Engineer: The target is the protein component of ribonuclease P from Gammaproteobacteria: MNYRFTRAQRLLTPADYSRTFDHPFRSSDRYFTVLAKAQAEKGQGRLGLAIAKKQLKKAHDRNLVKRIVRESFRLQQEKLTGFDIVVLVKGNVSLDNRQLLHQSLKQHWERIEKL

The starting minibinder is: QLSEEEKKALEKMLKLLEKAQNFGEMSEDEREKLFEEAEDAYDKLIELGFDESKADELFVKFMAILLINHVANGGDVEIFKKFFDFDDFDDDDQ

A model of the two together, with the target as the first chain:
């Protein structure tokens, strides 16, 4: 199974990021703040991530969190059609129990699906 | 009721939202300080037991102002990469 994101699944431009941050739907818990903005022309969901380097100083840890988020998004992508999504990773994220991160993300995706 | 420490951290965050309007005109050192101060103010609010939903809202507004101002000045997201690790798929593949 290829878990790579295609170029079409990425937030690519500063304008896309700016639009997503402009009055989005927001879902937060202790691990993530997830922002969702409806696309003007509905297509497959797109994902952007932002991890403050001050909060996770090791690049390996940041890459691991990125992989967890990408995999979760890809597995739920049919539910996320029509949305641009940014995941902000909070400083409380713990890599010791990855199942909690998967559960957190799944709940965020479900809240977006119900929009 | 907000404690005096909560009021101080909240006031700091609100001042940083105002400063963020000039992000595109700041030096690199000023930008680093702005991000650090905003992160510190947010962390302090959480430590003090301030309403997390409101603190998250303020930080998202801070980020929104930075992005909107930077895009309006013709900037790209590269300047934010000093402070945030974005999901840049090109970083994994060269």
């Amino acid at each position: 199974m290829n878990y790579r994101f295609t170029r079409a699944q990425r937030l690519l431009t500063p304008a896309d990021y700016s639009r997503t941050f402009d009055h989005p739907f927001r879902s937060s818990d202790r691990y993530f703040t997830v922002l969702a903005k409806a696309q003007a022309e509905k297509g497959q969901g797109r994902l952007g991530l932002a991890i403050a380097k001050k909060q996770l100083k090791k690049a390996h840890d940041r890459n691991l969190v990125k992989r967890i988020v990408r995999e979760s998004f890809r597995l739920q992508q049919e539910k996320l059609t029509g949305f641009d999504i940014v995941v902000l990773v909070k400083g409380n994220v713990s890599l010791d129990n990855r199942q909690l991160l998967h559960q957190s993300l799944k709940q965020h995706w479900e809240r977006i699906e119900k929009l | 009721q907000l404690s005096e420490e909560e009021k101080k951290a909240l006031e700091k965050m609100l001042k940083l939202l105002e400063k963020a309007q000039n992000f595109g005109e700041m030096s690199e050192d000023e930008r680093e300080k702005l991000f650090e101060e905003a992160e510190d103010a947010y962390d302090k609010l959480i430590e003090l037991g301030f309403d997390e939903s409101k603190a998250d809202e303020l930080f998202v507004k801070f980020m929104a102002i930075l992005l909107i101002n930077h895009v309006a000045n013709g900037g790209d997201v590269e300047i934010f990469k000093k402070f945030f690790d974005f999901d840049d798929f090109d970083d994994d593949d060269q």

All structures and outcomes here are model predictions, untested by experiment.

Tell me whether F84L affects binding. The binder's strand residue Phe84 packs against the target's Ala50 and Ala52.

Analyst: It seems to: predicted binding weakens sharply. Leucine keeps only Ala52, and the binder shifts, losing links to the target's Arg26 and Lys90. These small alanines probably need a broad ring to cover them.

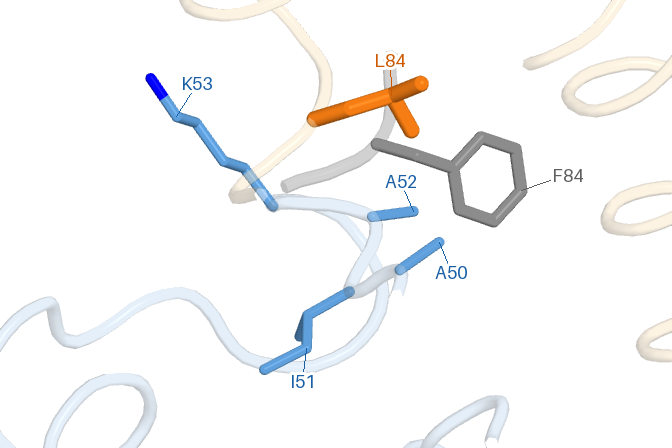
F84L near target Ala50 and Ala52, with the old side chain gray, the new one orange and target residues blue. The close-ups each come from a single predicted structure, whose polar contacts are dashed; only those that persist from model to model count as bonds in the text.

Engineer: In the binder's third helix, Leu67 touches target Tyr17, Ser18 and Phe21. Does L67M leave affinity intact?

Analyst: No, predicted affinity drops. Methionine loses Phe21, suggesting that branched leucine fills this patch better.

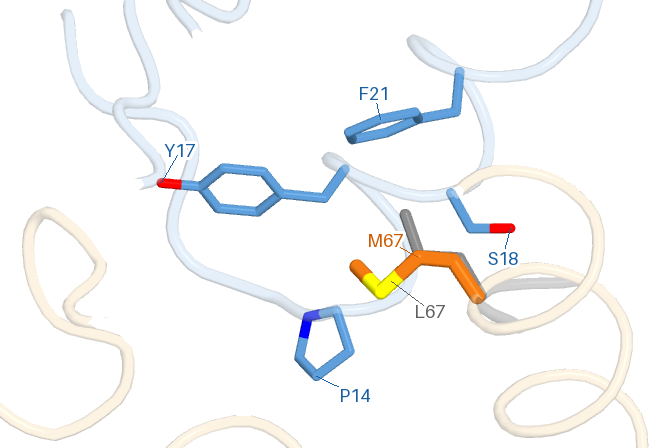
L67M beside target Tyr17, Ser18 and Phe21.

Engineer: Phe83, in the fourth helix, forms a backbone hydrogen bond with target Lys53. Does F83M retain less affinity than the reference, our best design so far?

Analyst: Yes, far less is predicted, and no reliable binding pose emerges. Methionine could make the same bond, so the ring may support the binder's own fold.

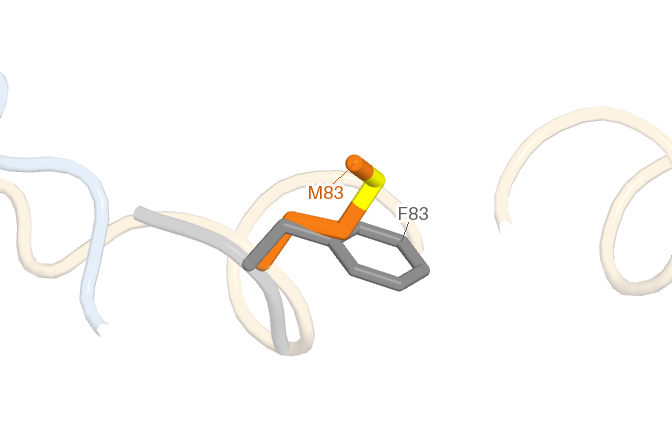
F83M, with no target residue close enough to draw.

Engineer: Does L67E, at the leucine facing target Tyr17, Ser18 and Phe21, improve binding?

Analyst: No, it is a large predicted regression, with no convincing placement on the target. Burying a charge against aromatic rings is probably costly.

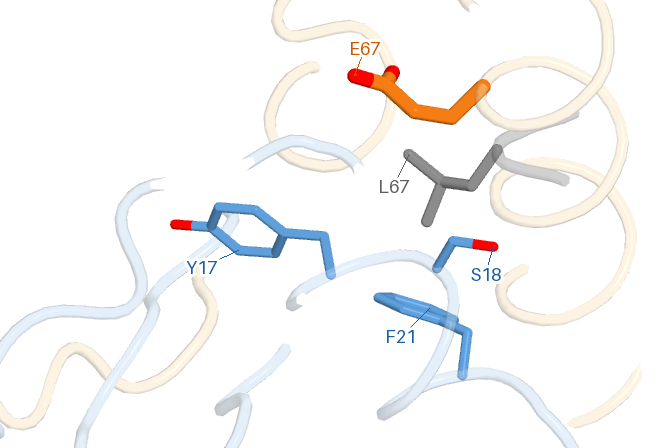
L67E laid onto the earlier pose, by target Tyr17, Ser18 and Phe21.

Engineer: Lys81, in the fourth helix, has a backbone hydrogen bond to target Lys53. Tell me whether K81E matters.

Analyst: It seems to: predicted binding is much weaker and the pose becomes uncertain. The contacts don't explain why, but a nearby target lysine is evidently no guarantee that an acid will suit.

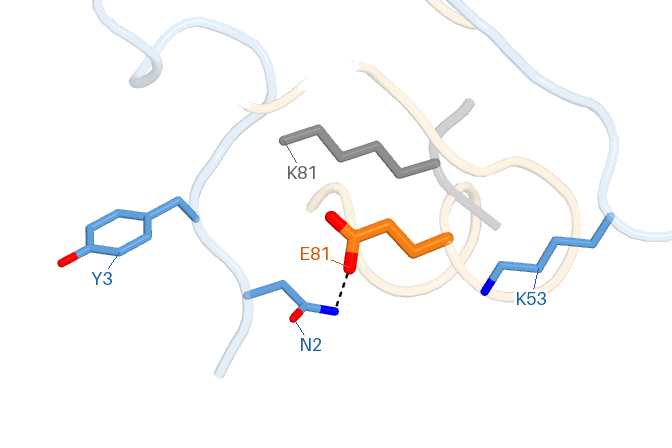
K81E near target Asn2, Tyr3 and Lys53.

Engineer: Val71, in the third helix, rests on target Pro14 and Ser18. Does affinity survive V71I?

Analyst: No, computed affinity falls steeply. Isoleucine keeps only Pro14, and the binder's Ser53 loses its hydrogen bonds to target Arg26. The extra bulk may displace the helix.

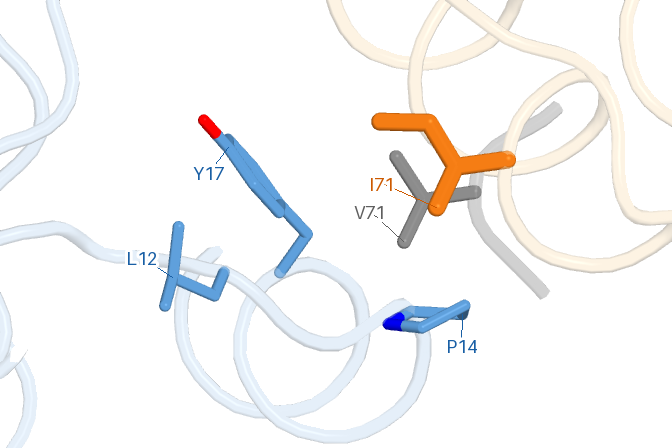
V71I by target Leu12, Pro14 and Tyr17, with the old binder laid onto the new pose.

Engineer: Asp90, in the binder's tail loop, forms a salt bridge with target Arg10. Does D90E retain less affinity?

Analyst: No, about the same is predicted. Glutamate pairs with target Arg7 instead, apparently an even trade. The starting design remains the reference.

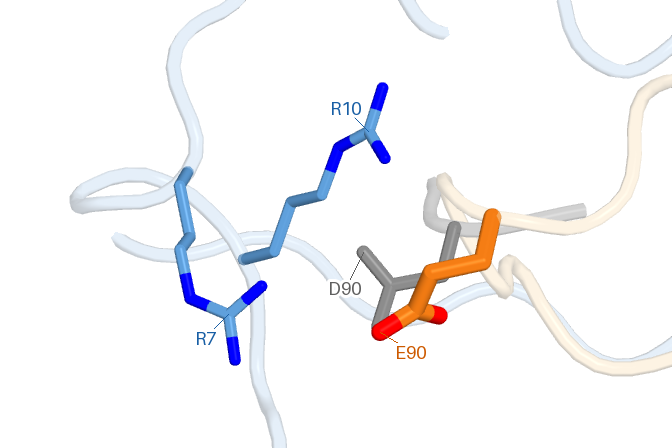
D90E with target Arg7 and Arg10.

Engineer: Next door, Phe89 lies against target Arg70. Is F89E an improvement?

Analyst: No, a large regression in the model. Glutamate forms a salt bridge with target Arg7, but the third helix loses contacts with target Arg26 and Phe21. Charge pairing seems a poor substitute for the ring.

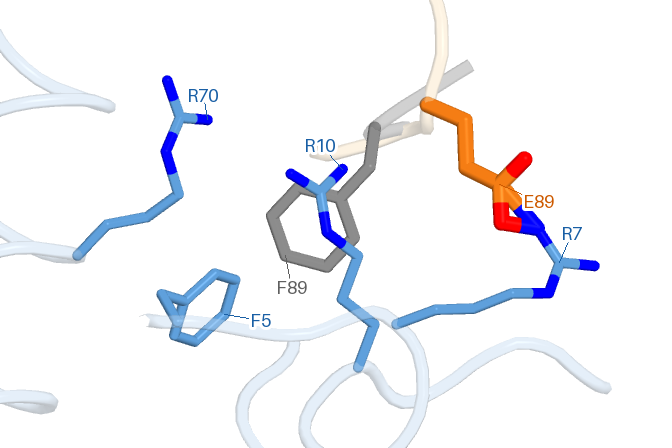
F89E among target Phe5, Arg7, Arg10 and Arg70.

Engineer: Ile46, in the second helix, has no consistent target contact. Tell me whether I46N affects binding.

Analyst: It seems to: predicted binding improves, and this mutant becomes the reference. Asparagine makes no lasting contact either, so any benefit is presumably indirect.

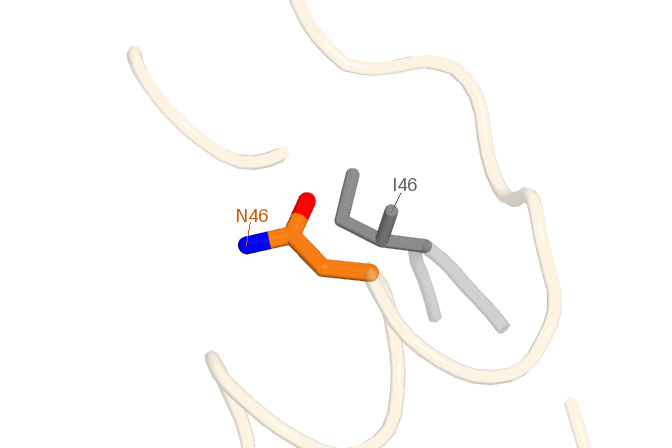
I46N, with no target residue close enough to draw.

Engineer: Ile68, in the third helix, packs against target Asp22. Does adding I68G leave affinity intact?

Analyst: Predicted affinity actually increases, making I46N+I68G the reference. Glycine only grazes target Ser18, but the tail gains backbone hydrogen bonds, from Asp88 to target Tyr17 and from Phe89 and Asp90 to target Leu12. Removing a bulky nonpolar group beside an acid may let the binder settle differently.

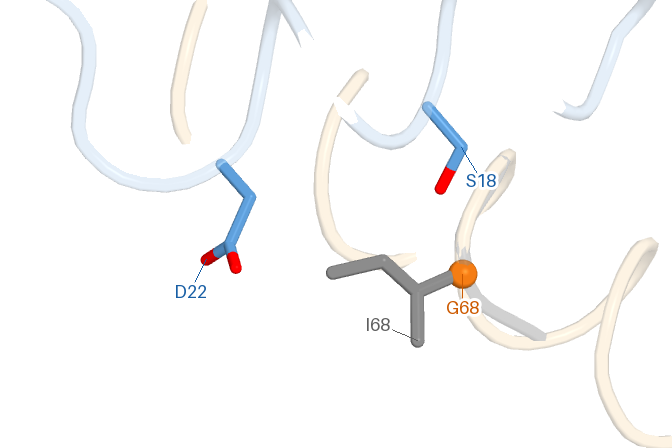
I68G near target Ser18 and Asp22.

Engineer: Besides that bond to Leu12, Phe89 now packs against target Pro14 and Tyr17. Does F89D retain less affinity?

Analyst: Yes, far less, by prediction. Aspartate gives up those contacts and just brushes target Arg7. Both acids fare badly here, suggesting that the ring anchors the tail.

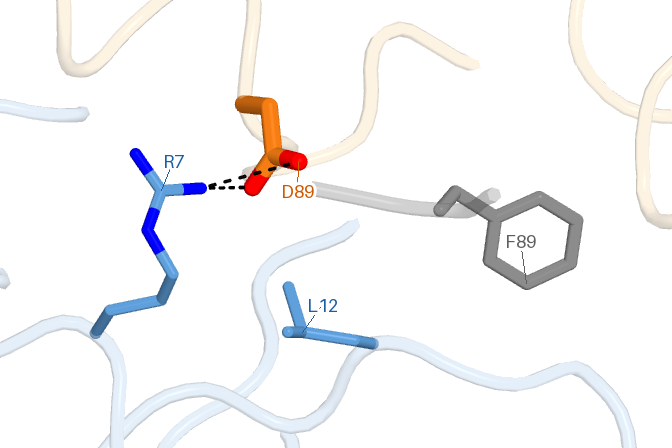
F89D near target Arg7 and Leu12, with the old binder laid onto the new pose.

Engineer: Glu52, in the third helix, forms a salt bridge with target Lys90. Does E52H improve binding?

Analyst: No, it is a predicted regression. Histidine finds no stable partner, and the tail's new backbone bonds disappear. The charge pair may help position the whole binder.

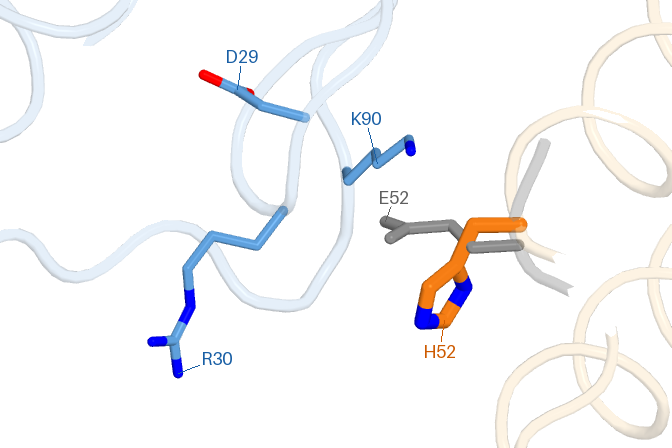
E52H near target Asp29, Arg30 and Lys90.

Engineer: Ala64, in the same helix, touches target Phe21. Tell me whether A64G changes binding.

Analyst: It doesn't appear to in the predictions. Glycine scarcely reaches Phe21, so the methyl group probably contributes little. The reference keeps alanine.

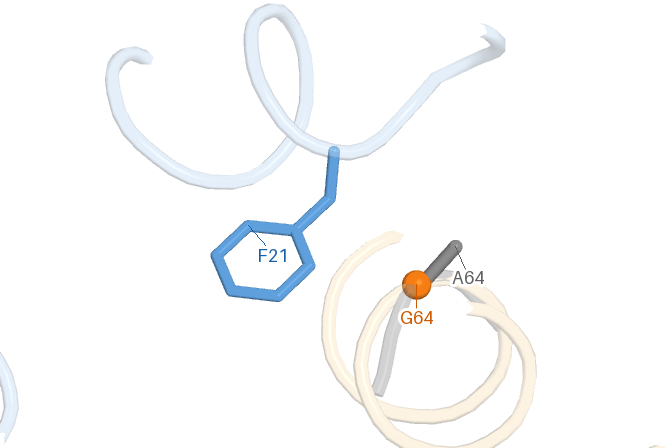
A64G beside target Phe21.

Engineer: The tail's Asp92 skims target Thr13. Is affinity intact with D92E?

Analyst: Yes, predicted affinity is essentially unchanged, and the reference stands. Glutamate makes no persistent contact, as might be expected at a loose chain end.

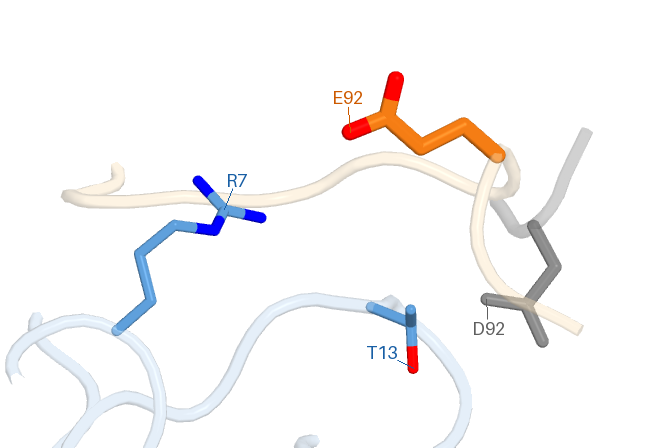
D92E near target Arg7 and Thr13.

Engineer: Glu36, in the second helix, has no regular partner on the target. Does E36S retain less affinity?

Analyst: Yes, the model gives it less. Serine has no partner either, so contacts offer no explanation. Lower helix stability or reduced attraction to this basic target might contribute.

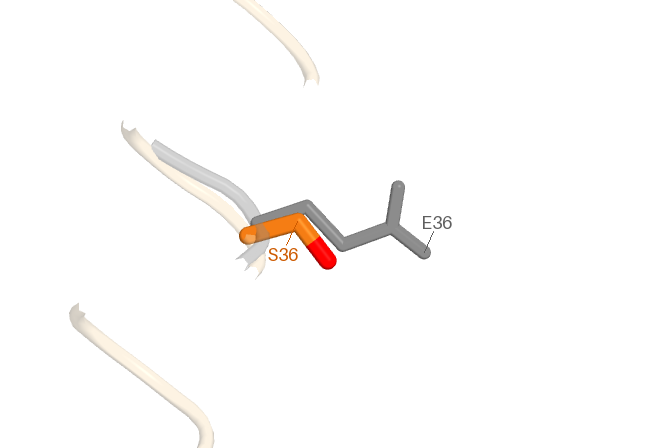
E36S, with no target residue close enough to draw.

Engineer: The tail's Asp88 pairs with target Arg10, packs on Leu12 and has that backbone bond to Tyr17. Is D88W an improvement?

Analyst: No, predicted binding regresses. Tryptophan lies against target Leu12, Pro14 and Tyr17, but the salt bridge goes, as does the bond from the binder's Phe89 to Leu12. The added packing apparently cannot repay those polar links.

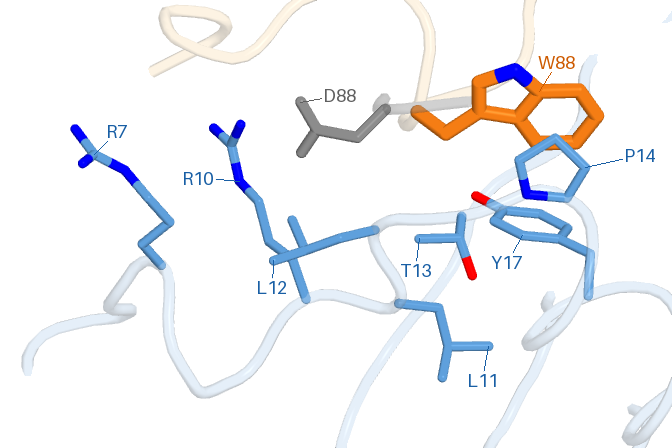
D88W among target Arg10, Leu12, Pro14 and Tyr17.

Engineer: Asp87, just after the strand, touches target Leu49 and forms a salt bridge with Arg70. Tell me whether D87E affects binding.

Analyst: It doesn't appear to, as modelled. Glutamate keeps both contacts and adds a backbone hydrogen bond with Leu49. Either acid seems to serve, and the reference keeps aspartate.

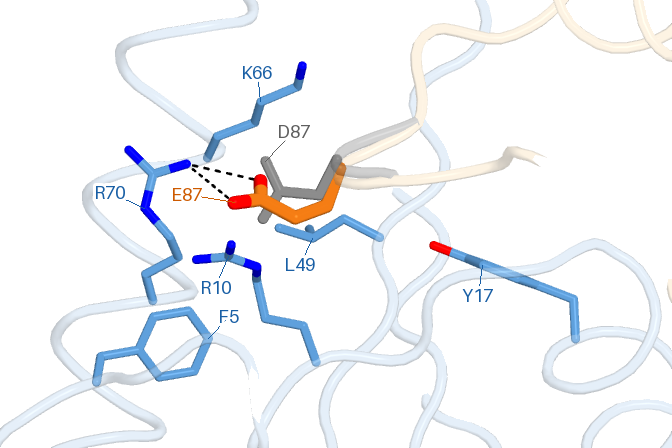
D87E near target Leu49, Lys66 and Arg70.

Engineer: Which design comes out best, and what does this target want?

Analyst: I46N+I68G, predicted to bind far better than the start, with a confidently modelled interface: QLSEEEKKALEKMLKLLEKAQNFGEMSEDEREKLFEEAEDAYDKLNELGFDESKADELFVKFMAILLGNHVANGGDVEIFKKFFDFDDFDDDDQ

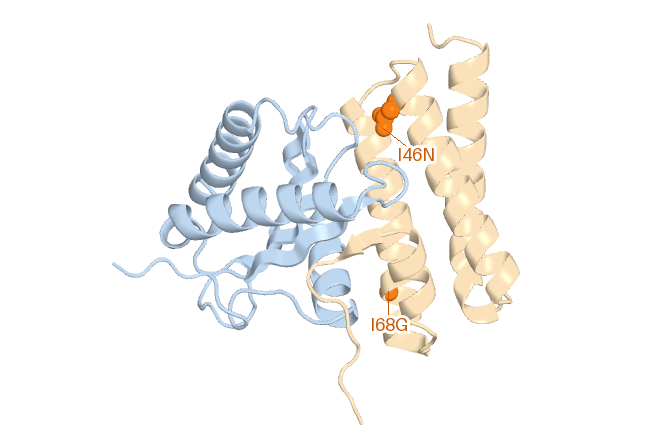
The final complex, with the target pale blue, the binder pale orange and the changed side chains as orange spheres.

The predictions favor a binder strand paired with the target's backbone around Ile51, with Phe84 covering target Ala50 and Ala52, and Phe86 against target Tyr17 and Ala50. Just before that strand, they favor keeping Lys81 and Phe83. Along the target helix bearing Tyr17 and Phe21, the binder does best with closely fitted nonpolar side chains, Leu67 and Val71, and with glycine over isoleucine at 68. Its Phe89 supplies a ring against target Pro14 and Tyr17.

Around this core, binder acids meet target bases: Glu52 and Asp56 with Lys90, Asp40 and Asp43 with Lys54, Asp85 with Arg62 and Lys66, Asp87 with Arg70, and Asp88 with Arg10. Either acid is tolerated at binder positions 87, 90 and 92. Away from the contacts, Asn46 and Glu36 are preferred.

The predictions argue against acids at binder positions 67, 81 and 89, against replacing the rings at 83 and 84 with leucine- or methionine-sized chains, against extra bulk at 71, and against giving up the salt bridges at 52 and 88.